# A nanobody against a bacterial DUF6972 protein

The starting design is a 112-residue nanobody that meets its target, a bacterial DUF6972 domain-containing protein, with all three CDRs and part of its framework.

Target: MSGISRQITLDYRHVAKHLQDTPQMQRLLNRGIAAHVFKDEATMNRVAQAIIENGEFTGIIREYERYGMFFDEPVGYRISPDGSRIPLYYGEIKVNAHDQYHVIPRTRPSEE

Starting design: EVQLVESGGGLVQAGGSLRLSCVASGISIRYKQLAWYRQPPGNERDWVATIYDDWTWYADSVKGRFTVSRDNAKNTLYLQMNSLEPEDTATYYCWDVDNDIWGQGTLVTVSS

Here is the predicted structure of the unmutated complex.
């Protein structure tokens, strides 16, 4: 069975740092930390919905359930502090103990 | 329990070198975004260097003098510090960015 069969709600606290050109993204880069950002909010929403419907459970890491899937085209970028970026083809939803989720573009499923 | 433990700090003369270690337990450092920060006496923590997968980034003040690396077999992050200056005096911390876990710090004192 793929997808997420229970009701989950978006955790808005994590949205801005995963969107391009936000103050939250820039704060990460200024701290020397690469940012994982979607192309835009529409892409973030589309990826999250696709994972909710068809994503594969990949495990529990530090009490967060992880679900994800690969996409045929880039959904986002990993942007380094020097401004370079690489395309990201994997989307991952993390679900906390309160059934709140956020979605992150990644290279591959998270590992412990 | 997840822990990061720094070591290798000490007193060194200007122009000297030190190698700091950060040993991780309870998590794998493989593929993780890990960073070194430092806190000079009486100041806030400043970013020093980041390693993510095979990519590294450095603060301008340490470029060419410091090198961050990891040894996955030993689950250890390193900071090689060369050509040390009195301004490098600080407590140095390692940080697992993805898990938001900090070490306890190791003091480096650079004398003139």
């Amino acid at each position: 069975m793929s997808g997420i069969s229970r009701q989950i709600t978006l955790d808005y606290r994590h949205v801005a740092k995963h969107l391009q050109d936000t103050p939250q993204m820039q704060r990460l880069l200024n701290r020397g930390i690469a940012a994982h950002v979607f192309k835009d909010e529409a892409t973030m929403n589309r990826v999250a919905q696709a994972i909710i419907e068809n994503g594969e459970f990949t495990g529990i890491i530090r009490e967060y359930e992880r679900y994800g899937m690969f996409f045929d085209e880039p959904v986002g970028y990993r942007i380094s502090p020097d401004g370079s970026r690489i395309p990201l083809y994997y989307g991952e939803i993390k679900v906390n103990a309160h059934d709140q989720y956020h979605v992150i573009p990644r290279t591959r499923p998270s590992e412990e | 329990e997840v822990q990061l433990v720094e070591s290798g700090g000490g007193l060194v003369q200007a122009g000297g070198s030190l190698r700091l270690s950060c040993v991780a337990s309870g998590i794998s450092i493989r593929y993780k975004q890990l960073a070194w920060y430092r806190q000079p006496p009486g100041n806030e923590r400043d970013w020093v260097a980041t390693i993510y997968d095979d990519w590294t980034w450095y603060a301008d003040s340490v470029k060419g003098r410091f090198t961050v690396s990891r040894d996955n077999a030993k689950n250890t992050l390193y900071l090689q510090m060369n050509s040390l200056e009195p301004e490098d005096t600080a407590t140095y911390y390692c940080w697992d960015v993805d898990n938001d876990i900090w070490g306890q710090g190791t003091l480096v004192t650079v004398s003139s």

Numbering is sequential along each chain. All structures and binding effects here come from computation rather than measurement.

The binder's Q33, Y37, W47, T50, W95 and V97 gather around target residues 31 to 34. CDR2 lies against the target's H36, R78 and residues 80 to 82, while CDR1 reaches its C-terminal tail. Each variant is built on, and compared with, the best design so far, the working design.

## Y to F at position 52

This mutation is predicted to make the binder far inferior to the working design. In CDR2, Y52 packs against target A34, H36 and R78 and hydrogen-bonds to H36. Removing only its hydroxyl leaves no reliable pose, suggesting that the bond matters.

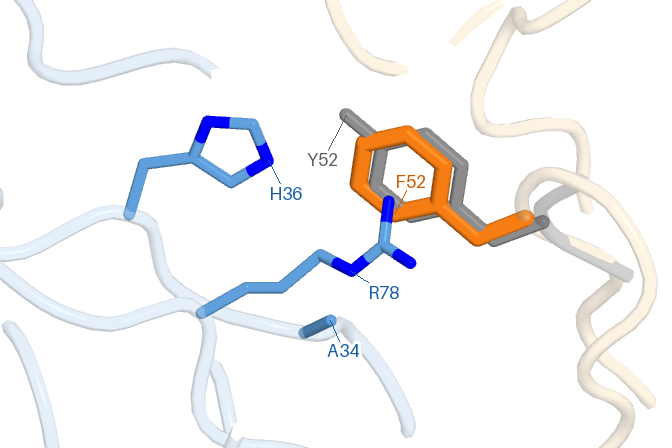
Y to F at position 52, with the old side chain gray, the new one orange and target A34, H36 and R78 blue. Dashes in these pictures mark polar contacts in a single prediction; the text follows the consensus of the predictions, so the two can differ.

## I to F at position 27 and S to I at position 28

With these CDR1 mutations, modelled association seems to improve. F27 grazes target E112, where I27 made no steady contact, and I28 replaces a glancing touch with a backbone-to-backbone hydrogen bond to E112. The loop may sit better against the tail, though neither mutation can be credited alone. Both carry forward.

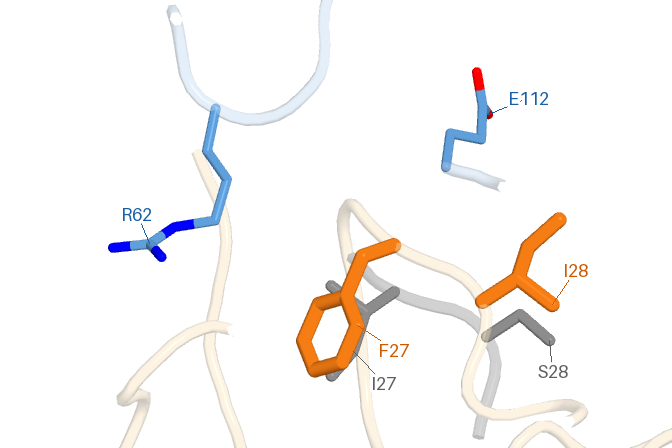
I to F at 27 and S to I at 28, with target R62 and E112.

## T to Q at position 50 and Y to L at position 52

This variant is expected to bind far less avidly than the working design, and has no dependable pose. T50 hydrogen-bonds to the backbone of target G32. Glutamine may overreach it, while leucine cannot keep the bond to target H36.

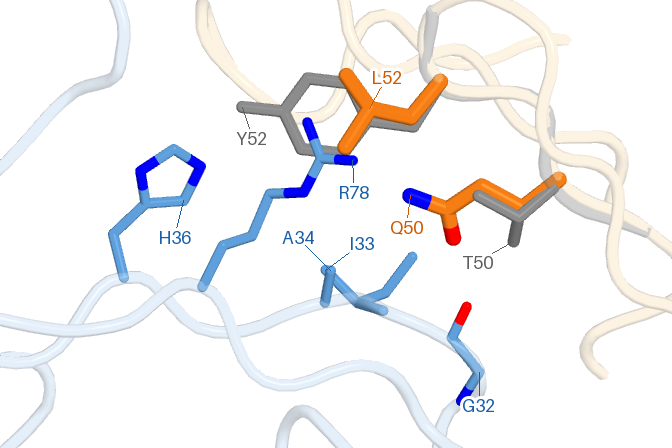
T to Q at 50 and Y to L at 52, overlaid on the earlier pose near target G32, H36 and R78.

## D to W at position 53

Tryptophan here is predicted to make a much poorer binder. D53 in CDR2 forms salt bridges with target R78 and R108. A bulky neutral ring cannot supply those, which may be why the pose becomes uncertain.

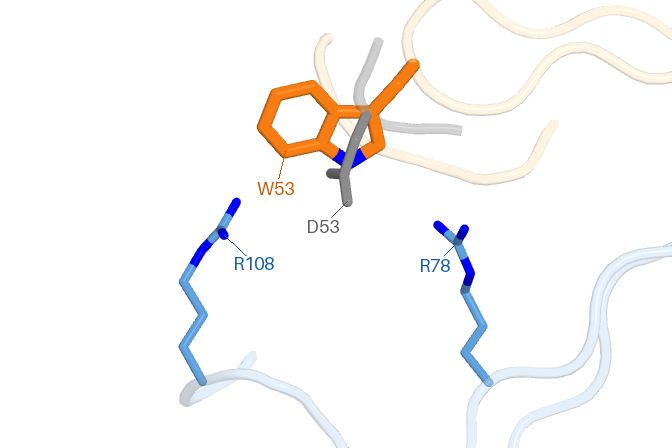
D to W at 53, beside target R78 and R108.

## Y to E at position 31 and V to M at position 97

With this pair, computed association seems to deteriorate sharply, leaving no convincing pose. Y31 packs against target R108 and E111, and V97 in CDR3 against target I33. Glutamate might repel E111, or methionine might fit poorly.

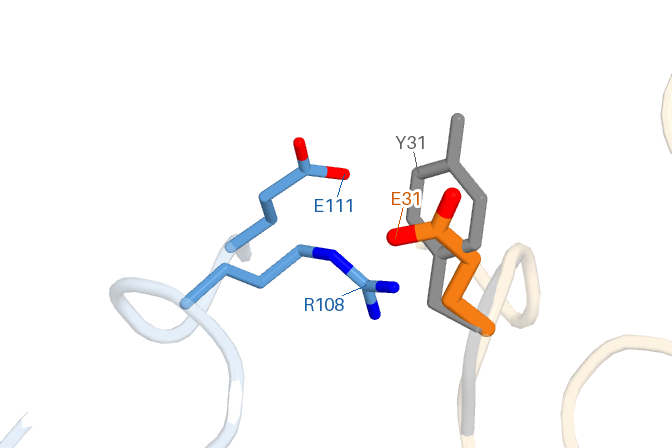
Y to E at 31, overlaid on the earlier pose beside target R108 and E111.

## T to H at position 50

The H50 variant is predicted to bind much more weakly, and cannot be placed with confidence. A ring may simply not fit where threonine meets the backbone of target G32.

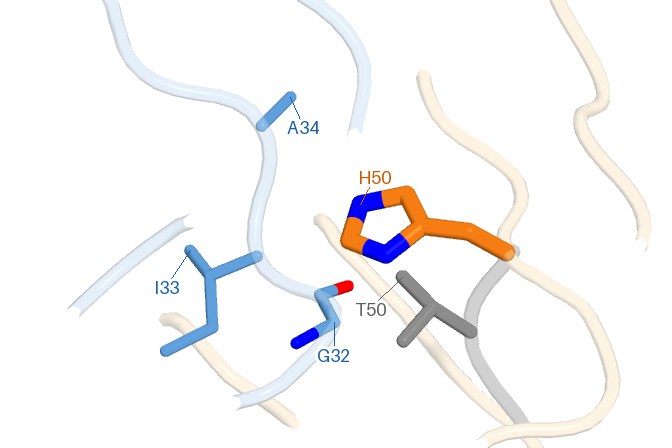
T to H at 50, near target G32, I33 and A34.

## W to H at position 57

Histidine is expected to leave the binder on par with the working design, which stays unchanged. W57 covers target S80, P81 and D82, whereas H57 touches only P81. The binder's W55 also picks up P81, perhaps compensating, while D53 loses its salt bridge to target R108.

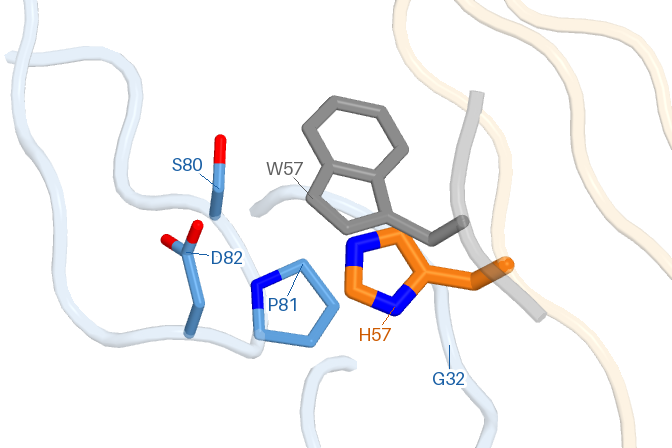
W to H at 57, near target S80, P81 and D82.

## Q to E at position 33 and Y to D at position 52

With these mutations, modelled association seems to fall steeply, and no trustworthy pose emerges. The binder's Q33 packs against target I33 and A34 and hydrogen-bonds to the A34 backbone. Glutamate cannot donate such a bond, but Y52 changes too, so the cause is unresolved.

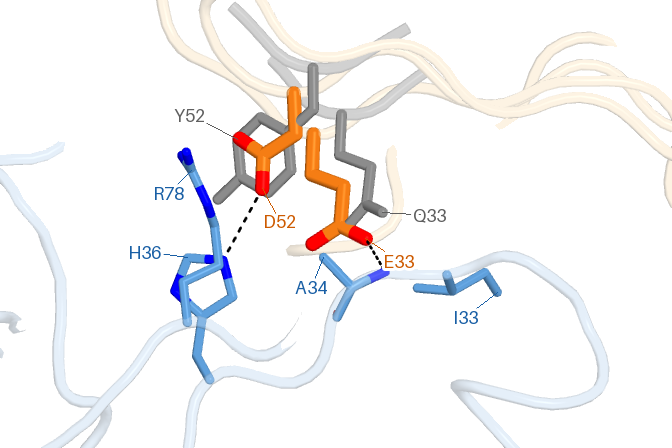
Q to E at 33 and Y to D at 52, near target I33, A34, H36 and R78.

## Y to F at position 31 and Y to H at position 52

This variant is predicted to bind far less avidly. Both positions keep a ring, yet the pose is unreliable. Losing a hydroxyl near target R108 and E111 could matter, or histidine may fall short of target H36.

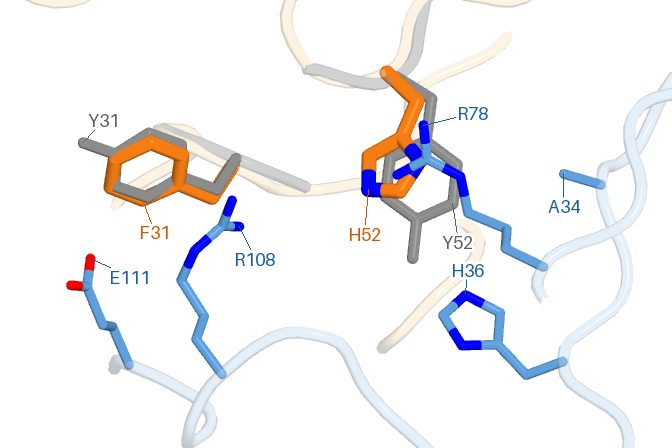
Y to F at 31 and Y to H at 52, overlaid on the earlier pose near target H36, R78, R108 and E111.

## T to G at position 50

Glycine is expected to make the binder inferior to the working design. A pose survives, but position 50 no longer bonds to target G32, and Y52 loses target A34 and H36. The binder's W57 takes up the G32 backbone, apparently without making good the loss.

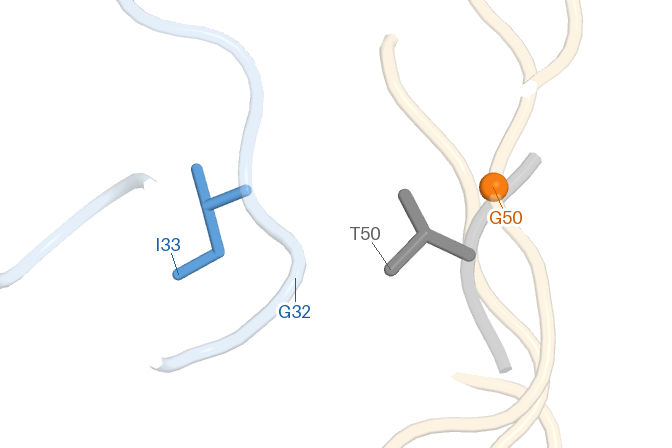
T to G at 50, beside target G32 and I33.

## F to H at position 27 and V to T at position 97

With this pair, computed association seems to weaken greatly, and the pose is unresolved. F27 only brushes target E112. Threonine puts a hydroxyl where valine meets hydrophobic target I33, a plausible but unproven cause.

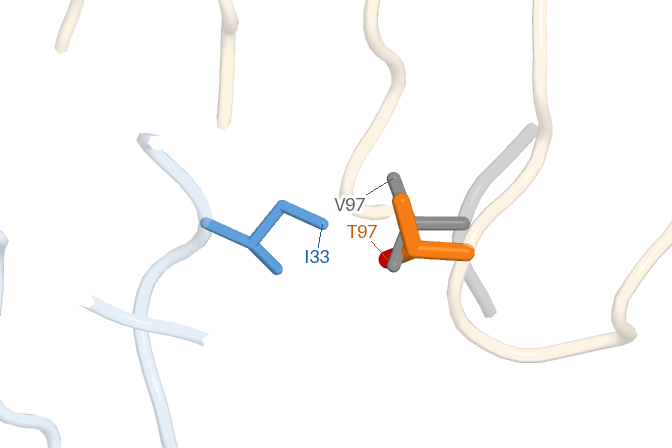
V to T at 97, beside target I33.

## D to P at position 100 and I to M at position 101

This CDR3 variant is expected to bind far less well, with no credible pose. D100 has no steady contact and I101 only grazes target R62, so contacts explain little. Proline may distort the loop.

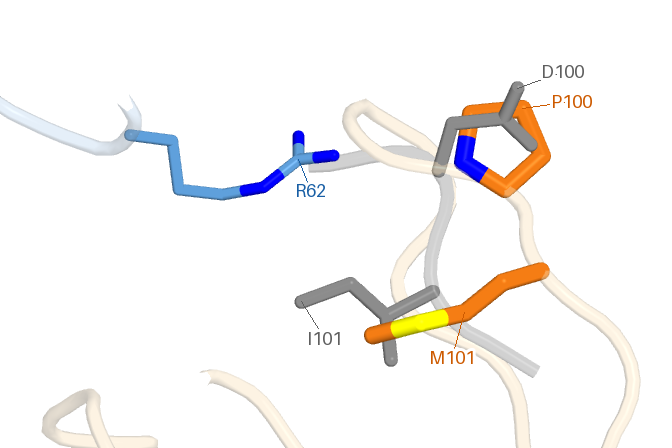
D to P at 100 and I to M at 101, overlaid on the earlier pose near target R62.

## Y to W at position 52

The larger ring is predicted to make a far inferior binder, and the pose is again uncertain. Tryptophan may be unable to fit among target A34, H36 and R78 while reproducing tyrosine's hydrogen bond.

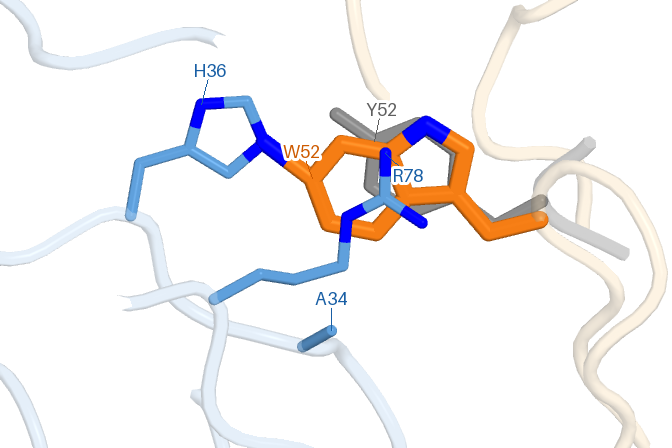
Y to W at 52, among target A34, H36 and R78.

## I to S at position 28 and Y to D at position 52

With these mutations, modelled association seems to improve, and both enter the working design. D52 gives up target A34 but still hydrogen-bonds to H36, packs on R78 and adds a backbone hydrogen bond to it. Its charge may suit that arginine, although D53 loses its own R78 salt bridge. The restored S28 packs against and hydrogen-bonds to target E112.

The credit cannot be divided. Still, aspartate can evidently be accommodated at 52, which casts suspicion on the binder's E33 in the earlier pairing.

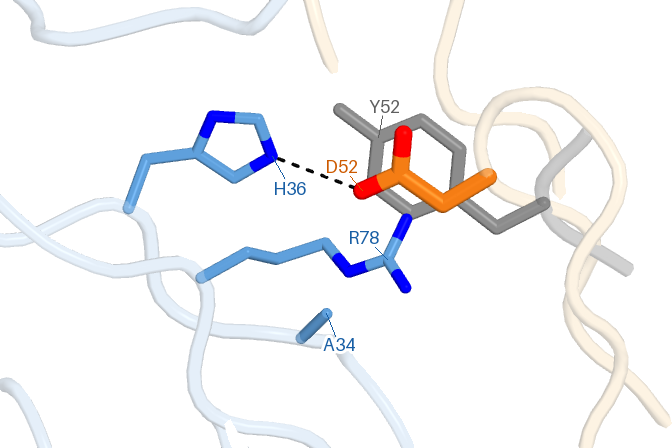
Y to D at 52, with target A34, H36 and R78.

## A to I at position 35

The I35 variant is predicted to bind more avidly, and becomes the working design. Alanine hardly reaches target I33, whereas isoleucine packs against it, presumably burying more hydrophobic surface. The binder's R30 also gains a salt bridge to target E111, and S28 switches to a backbone-to-backbone bond with E112.

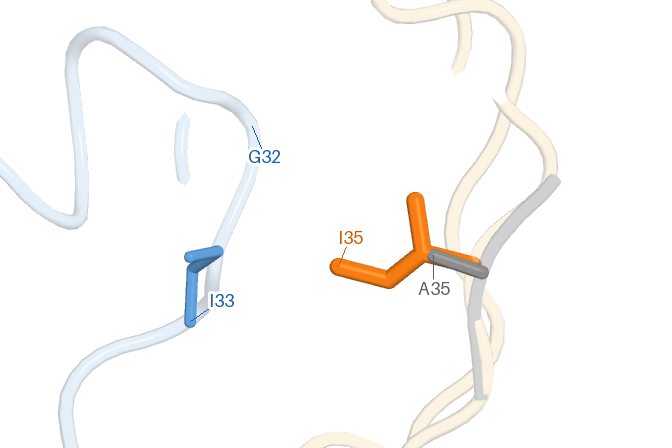
A to I at 35, beside target G32 and I33.

## D to N at position 52

Asparagine is expected to make the binder far inferior to the working design. It keeps aspartate's contacts and even adds a hydrogen bond to target R78, so local bonding does not explain the drop. The lost charge may matter, as may the loss of CDR1 bonds to target E111 and E112.

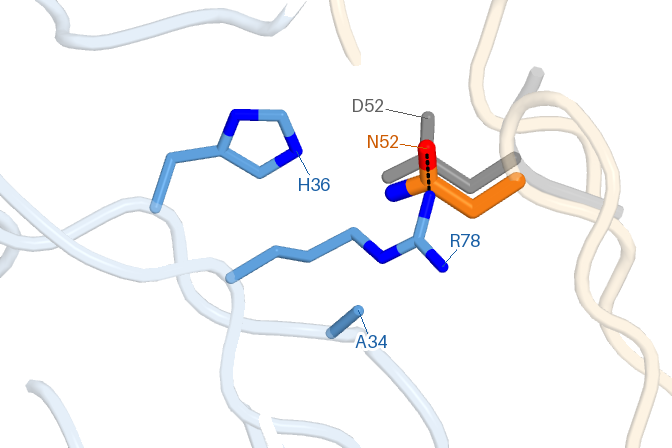
D to N at 52, with target A34, H36 and R78.

## S to R at position 28 and D to E at position 53

With this pair, computed association seems to hold, and the working design stays. E53 keeps aspartate's salt bridge to target R108 and hydrogen bond to T107, adding packing on T107. R28 packs on target E112 but loses serine's backbone bond there and its contact with E111.

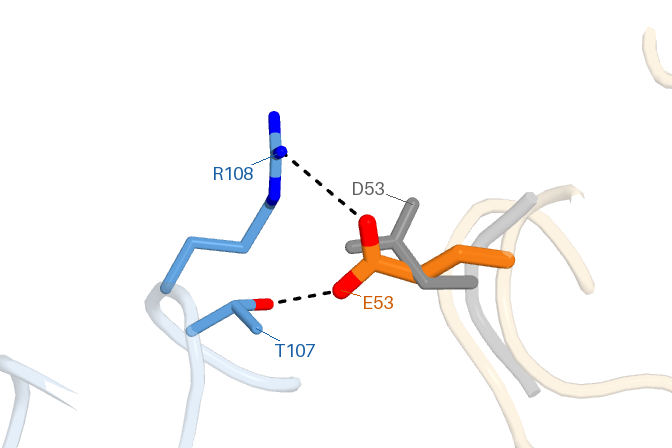
D to E at 53, beside target T107 and R108.

## The final design

The best design carries I to F at position 27, A to I at position 35 and Y to D at position 52. Its modelled interface is confident, and it is predicted to bind far better than the start.

Final design: EVQLVESGGGLVQAGGSLRLSCVASGFSIRYKQLIWYRQPPGNERDWVATIDDDWTWYADSVKGRFTVSRDNAKNTLYLQMNSLEPEDTATYYCWDVDNDIWGQGTLVTVSS

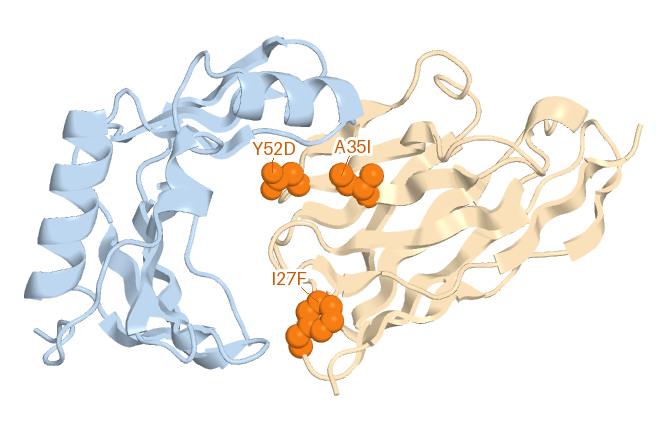
The final complex, with the target pale blue, the binder pale orange and side chains changed from the start as orange spheres.

## What this target wants

The predictions favor hydrophobic side chains around target I33, supplied by the binder's I35 and W95, and hydrogen bonds from Q33, Y37 and T50 to the backbone of the surrounding target loop. Threonine beats both larger and smaller replacements tried at 50.

They also favor acids facing the target's basic surface: aspartate at 52 near H36 and R78, and aspartate or perhaps glutamate at 53 against R108. Tyrosine is workable at 52, but asparagine suggests that hydrogen bonding alone is insufficient. In the final model, the binder's untested D98 forms salt bridges with target R66, K94 and R106, while its S28, R30 and K32 hold the acidic tail. Position 57 tolerates a smaller ring.

The predictions argue against phenylalanine, tryptophan or asparagine at 52, tryptophan at 53, and histidine or glycine at 50. Changes at 31, 33, 97, 100 and 101 also warrant caution, though they were tried only in pairs.